Client: The target is 1-aminocyclopropane-1-carboxylate deaminase from Cytophagaceae: MFDPLWNEQNIRIFFKRDDLIHPTVSGNKWRKLKEYIRIAQDNPKKGIISFGGAYSNHLYALAYVGQMLPISCIGLIRGEELDSESNPYLSQMKAMGMELRFIDRENYRRKNIPDQFDLNDYWIIPEGGYSSQGIDGMKALVDEIQQFLAPDFLISAVGTGTTILGLAKYSNVNTLGVLCLNNEKEIEEHQHELRLDLPKLHLTKDYIFGKYASRPTELIEFCETFENQHNIPIEPTYTGKMMYGVYDLLKKKYFPEGSTLVCIHTGGIK

The starting minibinder is: MKRATFELIMFFDPDLTREEKRALVEEVFDEIEAAAEASGAEPSISARARFSEDGGFPLHLTISFPFDLDEEIRRL

Predicted complex (target, then binder):
């Protein structure tokens, strides 16, 4: 992994360890939820309804927040065959006070809310918090970084694009999104729908490791070597692709000499 | 309770002496302290430096801030 050739570039790589802000709640899930919760607190209703699968980190974070405030939270779970004892995530969410409703996959896909809930009485958070509120939640992340550093690049793995769009919106520096799936067009469409003019946003699809460019053994070995060398855990779905891409771009001298890079570590798949 | 929010990986020119590497590390400390003073923040900084004969080994600099998720939630 270490390569003497790019050592001469005098490049500094910082990790922003958002994976460490809480033992169980992912940092990026909190940042995406915060603005919704603020709205719900400012305008109380009976509670909050949101959606997720059986292992949803989004719903887990919502349940944790709902317990703390408190706010009544209802989780609509994909899978009518499931119950609250089907796995530890579901049982823990119930123990935190979340009301779990298990719905069939057709109603879930349509985001149909059971008739017993009057929609005027509840705030609805979209699955995963994917929205302009989620993008705006990244301002705090940018502020936390720029309080102490003047980076030349902010770098993030890209799933839905919420994080990278927020970094680009709120920073005034180059932002590099390393795509983990082939969704560049969807991200561009979302950017245009939100009327975001982001001239310093850069996306690369060269490190997806997908069906037509897959090198999964190489990526797995990279992640293991990286963690052994740096004691920073990365995994092959998101953070591993990001760092593989960063190291490959270092070899290609993509970054100006003397650059300061900040890589966002949002955590991994549990 | 302190929370680590940054970890640094630095790559050094292999021809740098140990003293030159130390000077670059001190520049990073000075940069962070100046930014903290300008922003009014009070970071906690700890560092472990390992230098290899290859000239490139990660510096483990941990910059911690007071951050408590439970407190952030309660402020809402």
């Amino acid at each position: 992994m270490f390569d003497p050739l790019w050592n001469e570039q005098n490049i500094r790589i910082f990790f922003k360890r958002d994976d460490l802000i809480h033992p169980t709640v992912s940092g990026n899930k909190w940042r995406k939820l915060k603005e919704y919760i603020r709205i719900a607190q400012d305008n109380p209703k009976k509670g909050i309804i949101s959606f997720g699968g059986a292992y949803s980190n989004h719903l887990y974070a919502l349940a944790y927040v709902g317990q703390m405030l408190p706010i009544s939270c209802i989780g609509l779970i994909r899978g009518e065959e499931l119950d609250s004892e089907s796995n530890p995530y579901l049982s823990q969410m119930k123990a935190m006070g979340m009301e779990l409703r298990f719905i069939d996959r057709e109603n879930y896909r349509r985001k149909n809310i059971p008739d017993q809930f009057d929609l005027n009485d509840y705030w609805i958070i979209p699955e995963g918090g994917y929205s302009s509120q989620g993008i705006d939640g990244m301002k705090a992340l940018v502020d936390e970084i720029q309080q102490f550093l003047a980076p030349d690049f902010l770098i993030s793995a890209v799933g839905t694009g919420t994080t990278i769009l927020g970094l680009a919106k709120y920073s005034n520096v180059n932002t590099l999104g390393v795509l983990c799936l082939n969704n560049e067009k969807e991200i561009e469409e979302h950017q245009h729908e939100l009327r975001l003019d982001l001239p310093k946003l850069h996306l690369t699809k060269d490190y997806i490791f997908g069906k037509y460019a897959s090198r999964p053994t190489e990526l797995i070995e990279f992640c293991e070597t990286f963690e052994n060398q740096h004691n920073i855990p990365i995994e092959p779905t998101y953070t591993g692709k990001m760092m593989y891409g960063v190291y490959d771009l270092l070899k290609k001298k993509y970054f100006p000499e003397g650059s300061t890079l900040v890589c966002i570590h949002t955590g991994g798949i549990k | 309770m302190k929370r680590a929010t940054f970890e640094l990986i630095m790559f050094f020119d292999p021809d740098l002496t140990r003293e030159e590497k130390r000077a670059l590390v001190e520049e990073v400390f000075d940069e962070i302290e100046a930014a903290a003073e300008a922003s009014g923040a009070e970071p906690s900084i700890s560092a472990r430096a390992r230098f290899s004969e290859d000239g490139g080994f990660p510096l483990h600099l941990t910059i911690s801030f007071p951050f408590d998720l439970d407190e952030e939630i309660r402020r809402l």

Consultant: The structures and binding effects discussed here all come from prediction, not measurement.

Client: For the first step, is R3S/F11N tolerated without loss of affinity?

Consultant: No, predicted affinity drops, so the starting design remains the baseline. On the binder's first strand, Phe11 rests against target Trp6 and Ile13. Asn11 lies against target Phe2, Trp6 and Asn7 but leaves Ile13. Binder position 3 only grazes the target as either arginine or serine. Losing an aromatic ring among hydrophobic neighbors is the likelier cause, though the edits come together.

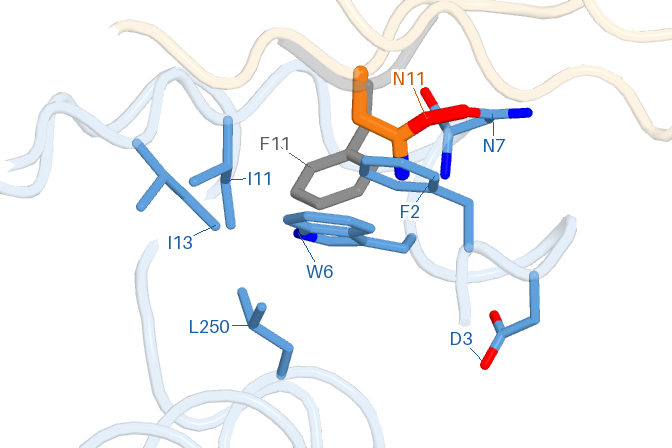
F11N near target Phe2, Trp6, Asn7 and Ile13, with the old side chain gray, the new one orange and target residues blue. Dashes in these pictures mark polar contacts in a single prediction; a bond that most other predictions lack is treated as absent in the text.

Client: If the baseline acquires T5I/E7S, which way would binding move?

Consultant: Probably nowhere; the prediction is flat, and the baseline stays. Both positions lie on the first strand and keep their backbone hydrogen bonds to target Arg17 and Phe15. Binder Ile5 adds contact with target Arg17 and Leu20, while Ser7 replaces Glu7's salt bridge to that arginine with a hydrogen bond. Either both edits matter little or their effects cancel.

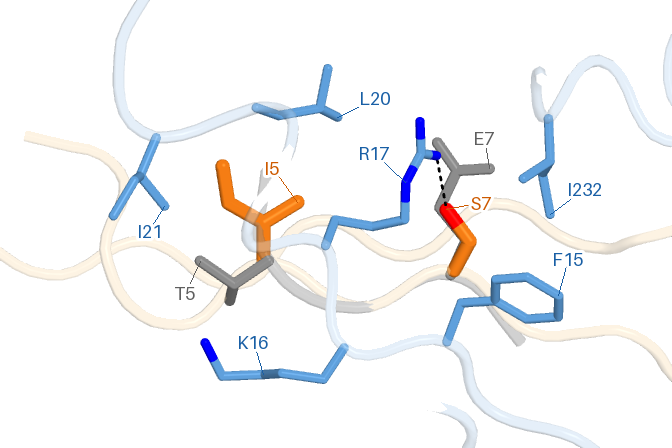
T5I/E7S with target Phe15, Arg17, Leu20 and Ile232.

Client: What would you expect from D13S/I73V?

Consultant: Expect roughly unchanged binding, so neither edit is kept. Ile73, in the binder's second helix, sits against target Trp30, Tyr64, Val65, Met68 and Leu69. The shorter valine loses only Tyr64, and binder Glu72 gains a hydrogen bond to target Trp30. Binder loop position 13 stays at the fringe. The hydrophobic patch seems to accept a slightly smaller side chain.

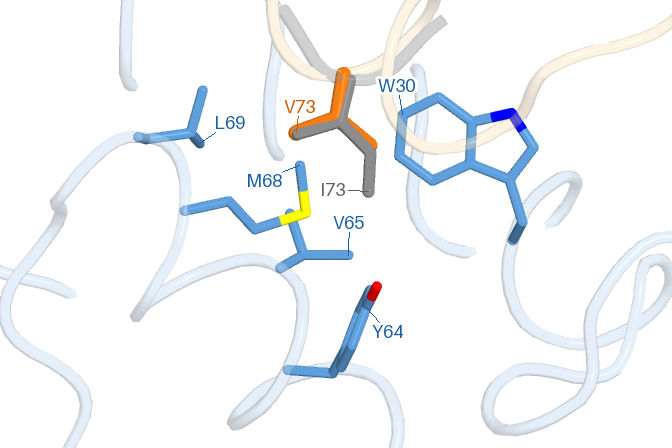
I73V among target Trp30, Tyr64, Val65, Met68 and Leu69.

Client: Which direction does binding move with P58V/L76K?

Consultant: In the prediction it stays level, and the baseline stands. Binder loop position 58 touches target His230 as proline or valine. The binder's terminal Leu76 lies against target Trp30, Lys34, Ile37 and Arg38, with a backbone hydrogen bond to Gln41; lysine merely brushes Gln41 and Asp42. Giving up so much at no apparent cost suggests that this chain end contributes little.

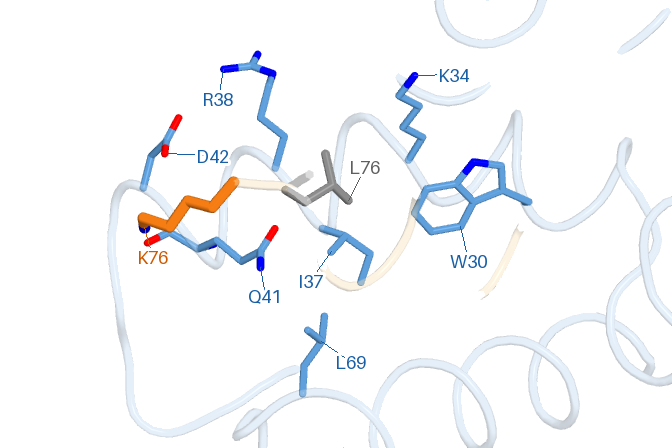
L76K near target Trp30, Lys34, Ile37, Arg38, Gln41 and Asp42.

Client: Will D54I let the binder engage the target more strongly?

Consultant: No, it is predicted to bind about as strongly, and is not adopted. Asp54, in a binder loop, has no lasting contact with the target. Isoleucine reaches target Gln229, but a hydrophobic side chain probably gains little from a polar partner at the rim.

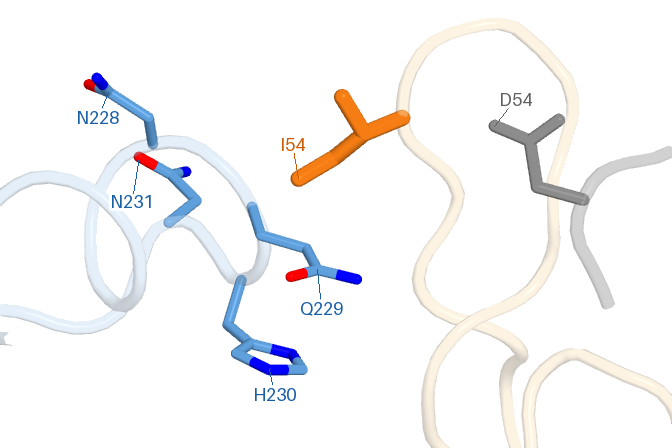
D54I near target Gln229 and His230, with the old binder laid onto the new pose.

Client: Is E7N tolerated without loss of affinity?

Consultant: Yes, and predicted affinity even improves, making this the new baseline. Binder Asn7 keeps the backbone bond to target Phe15 and the contacts with Arg17 and Ile232, exchanging the salt bridge to Arg17 for a hydrogen bond. Binder Ile63 also meets target Phe14. A neutral amide may be easier than a charge to bury beside that isoleucine. Serine also bonded to the arginine without a gain, but it came with T5I.

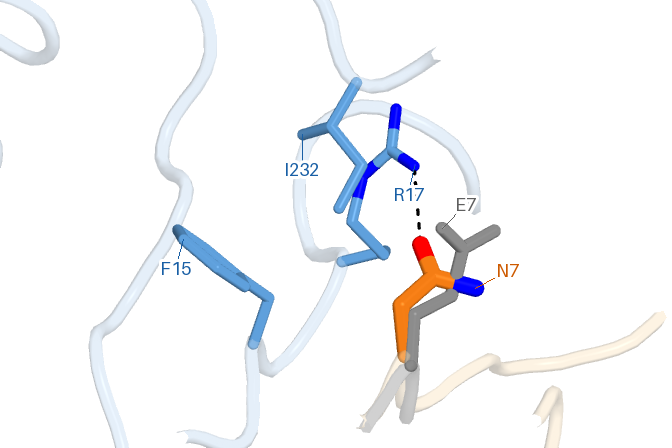
E7N beside target Phe15, Arg17 and Ile232.

Client: Suppose the baseline acquires N7I. Where would binding go?

Consultant: Downward, the model suggests, so Asn7 stays. Isoleucine preserves the backbone pairing and still touches target Arg17 and Ile232, but its side chain cannot hydrogen-bond to the arginine. Binder Ile63 leaves target Phe14, while binder Arg50 reaches target Asn231. The position appears to need a polar group as well as a close fit.

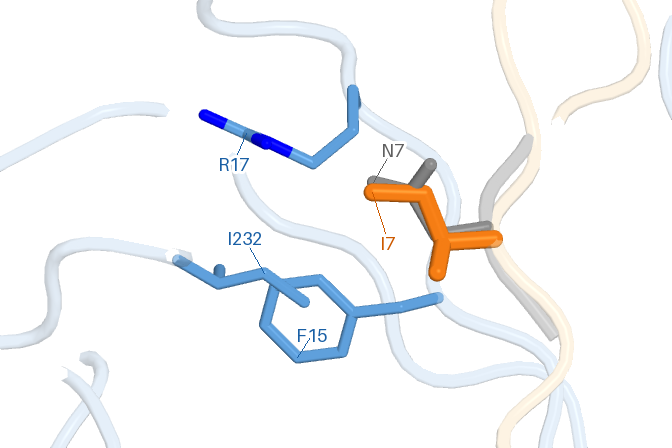
N7I beside target Phe15, Arg17 and Ile232.

Client: What would you expect if E31L were applied?

Consultant: Expect weaker binding, which leaves the baseline as it is. Glu31, in the binder's first helix, forms a salt bridge with target Arg12. Leucine trades that for contact with target Phe14. Farther along, binder Ala36, Ser39 and Ala41 lose their contacts around target Gln147 and Phe148, and binder Asp13 comes near the like charge of target Glu8. The salt bridge may help hold the helix in position.

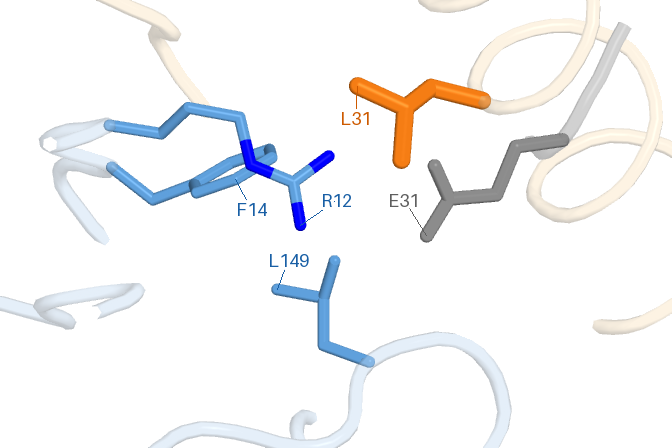
E31L near target Arg12, Phe14 and Leu149, with the old binder laid onto the new pose.

Client: Which way does binding move with E31M?

Consultant: Sharply downward in the prediction, so Glu31 stays. Methionine also forfeits the salt bridge and only skims target Arg12, Phe14 and Leu149. Binder Ala36 loses target Phe148, and binder Ile63 loses Phe14. Both replacements point to the value of the charge, and methionine may fare worse because it finds no firm contact in exchange.

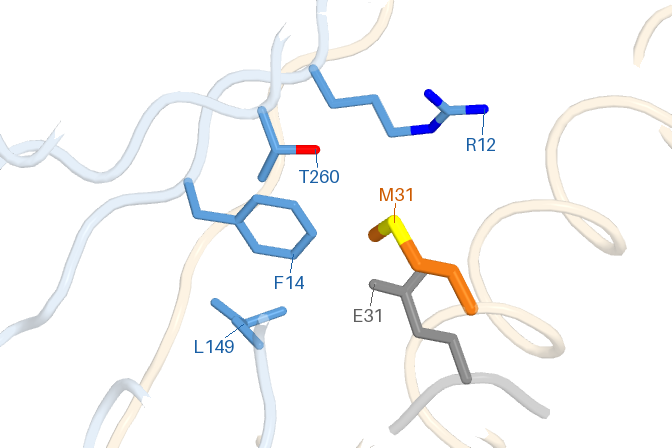
E31M near target Arg12, Phe14 and Leu149.

Client: Will F11Y let the binder engage the target more strongly?

Consultant: Yes, the modelled binding is stronger, and this becomes the baseline. Here binder Phe11 touches target Phe2, Asn7 and Ile13. Tyrosine lies against target Phe2, Trp6, Asn7 and Tyr247, and hydrogen-bonds to Tyr247. It plausibly keeps the aromatic bulk that asparagine lacked while giving its hydroxyl a partner.

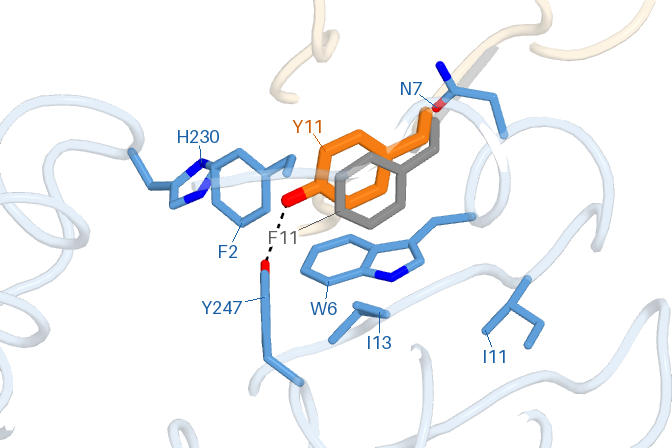
F11Y among target Phe2, Trp6, Asn7, Ile13 and Tyr247.

Client: Is F12L/F65Y tolerated without loss of affinity?

Consultant: Yes, computed affinity rises, and both edits join the baseline. Binder loop position 12 keeps its backbone bond to target Asn7. On the binder's third strand, Phe65 touches target Glu144 and Phe148; tyrosine retains Phe148 and hydrogen-bonds to Lys16 and Glu144. Binder Met10 and Phe67 also pick up target Arg12 and Glu144, respectively. A hydroxyl between opposite charges is an attractive explanation, but neither edit appears alone.

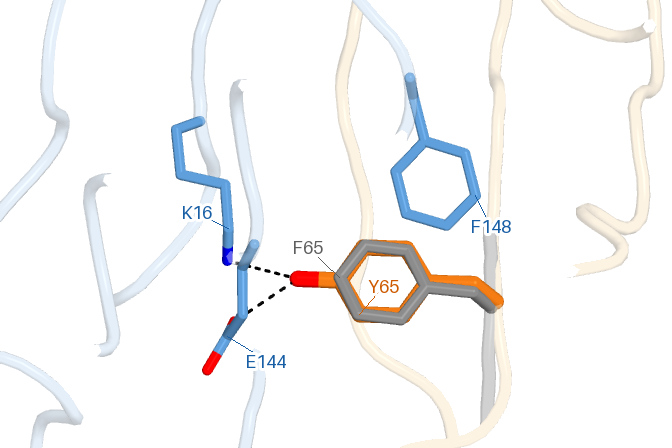
F65Y with target Lys16, Glu144 and Phe148.

Client: If the baseline acquires L12G/E53P, which direction would binding move?

Consultant: Upward, by prediction, and the pair is carried forward. Binder Gly12 loses the backbone bond to target Asn7, and binder loop position 53 has no persistent target contact before or after. Binder Ile45 gains target Phe148, and binder Ala41 shifts from Phe148 to Gln147, while binder Ser39 and Arg50 lose hydrogen bonds to the target backbone. These contacts do not explain the gain; glycine's flexibility or proline's rigidity may suit the loops.

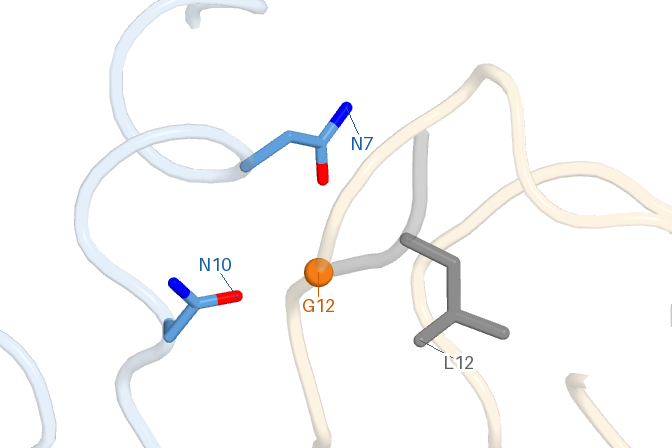
L12G near target Asn7 and Asn10.

Client: What would you expect from R50E?

Consultant: Expect about the same binding, with no change of baseline. Arg50, on the binder's second strand, now only grazes target Gln229, His230 and Asn231, and glutamate makes no stable contact. Reversing a charge this peripheral seems to matter little.

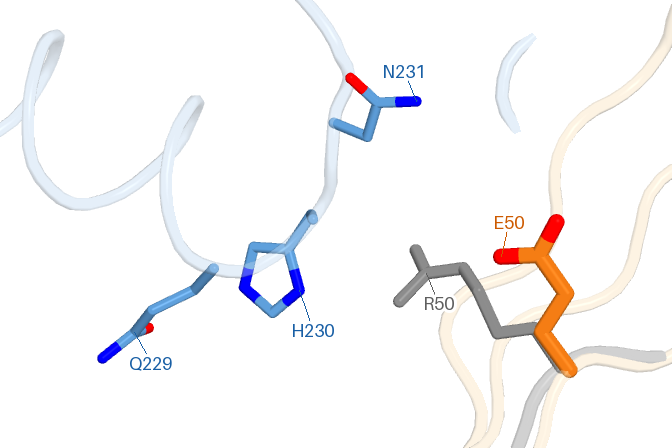
R50E near target Gln229, His230 and Asn231.

Client: Which direction does binding move with F6V?

Consultant: The prediction points downward, so Phe6 is retained. From the binder's first strand, its ring reaches target Lys16, Ile145, Phe148 and Leu149. Valine touches only Phe14 and Lys16, and binder Ile32 loses target Leu149 too. The smaller side chain probably leaves this hydrophobic pocket underfilled.

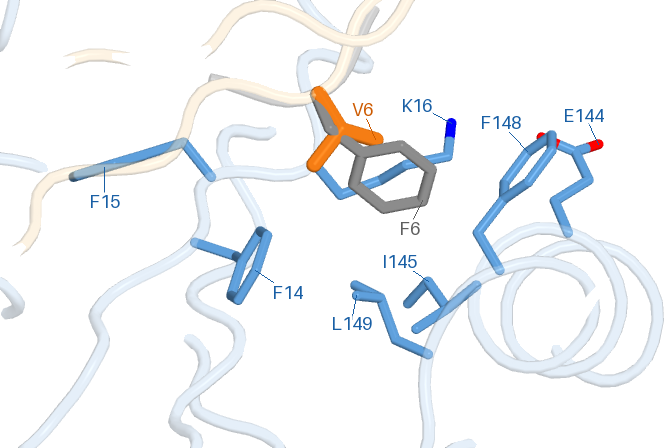
F6V with target Phe14, Lys16, Ile145, Phe148 and Leu149.

Client: Will E27K/P58I let the binder engage the target more strongly?

Consultant: No, less strongly in the model, and the baseline holds. Position 27, in the binder's first helix, stays clear of the target. Binder Ile58 presses on target His230, which proline only brushes, and binder Tyr11 bonds to that histidine. However, binder Ala36 loses its backbone bond to target Gln147, and binder Ile45 leaves Phe148. A gain at one edge may unsettle the other, though neither edit can be singled out.

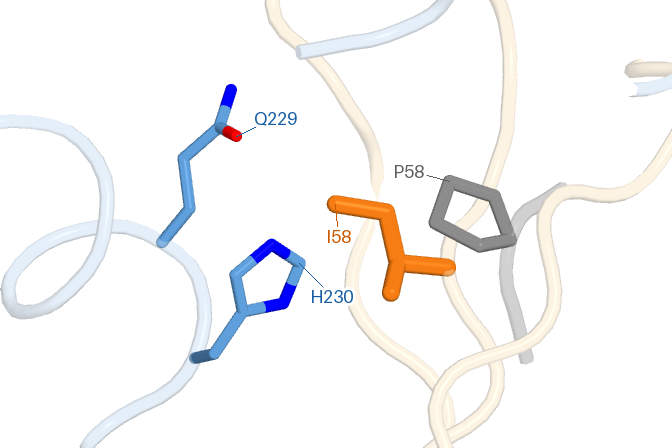
P58I near target Gln229 and His230.

Client: Is A35E/F51D tolerated without loss of affinity?

Consultant: No, affinity is predicted to fall, and both are dropped. Ala35, in the binder's first helix, sits against target Phe148. Glutamate also reaches Leu149, putting a charge on a hydrophobic surface. Binder loop position 51 has no regular target contact either way, though losing its ring could disturb the binder's own fold. Either edit could be responsible.

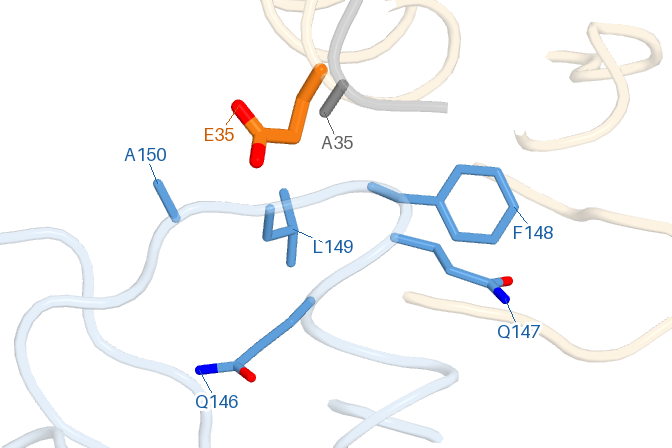
A35E beside target Phe148 and Leu149.

Client: Suppose the baseline acquires P58H/E72W. Which way would binding move?

Consultant: Downward, the model indicates, so the baseline is unchanged. Binder His58 lies against target His230. In the binder's second helix, Trp72 keeps glutamate's contact with target Trp30 and adds Lys34. Meanwhile binder Ile9, Ile45 and Leu76 lose target Ile232, Phe148 and Arg38, respectively. The added bulk may disturb the existing fit. Binder Tyr11 again bonds to His230, echoing the step with P58I, but the pairing leaves the cause open.

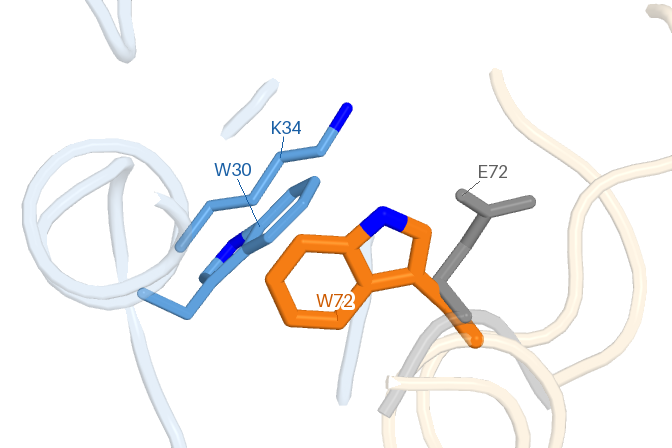
E72W beside target Trp30 and Lys34.

Client: Which design is best overall?

Consultant: The one carrying E7N/F11Y/F12G/E53P/F65Y. It is predicted to bind far better than the start, with a confidently modelled interface. Its sequence is: MKRATFNLIMYGDPDLTREEKRALVEEVFDEIEAAAEASGAEPSISARARFSPDGGFPLHLTISYPFDLDEEIRRL

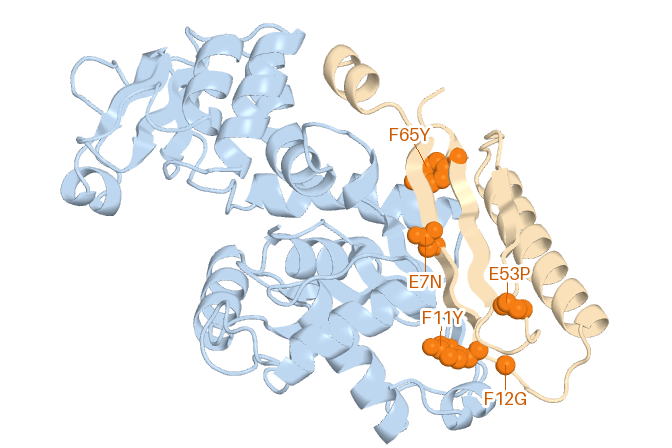
The final complex, with the target pale blue, the binder pale orange and side chains that differ from the start as orange spheres.

Client: What does this target want from a binder?

Consultant: The predictions favor a strand that pairs, through binder positions 5, 7, 9 and 11, with the target backbone from Ile11 to Arg17. Along it, they favor a large hydrophobic ring at binder position 6 for the pocket around target Phe148, asparagine at 7 for target Arg17, and tyrosine at 11 for target Tyr247. Binder Glu31 should keep its charge opposite target Arg12.

Binder Tyr65, bridging target Lys16 and Glu144, is favored too, as are Gly12 and Pro53, though each comes from a paired change. The second helix covers the patch around target Trp30 and Met68 with binder Leu69 and Ile73, where valine also seems acceptable.

The predictions argue against a small side chain at binder position 6 and hydrophobic replacements at 7 or 31. Less certainly, they discourage losing the ring at 11, adding charge at 35, or placing isoleucine or histidine at 58. Extra contacts at the rim bring no predicted benefit in these steps.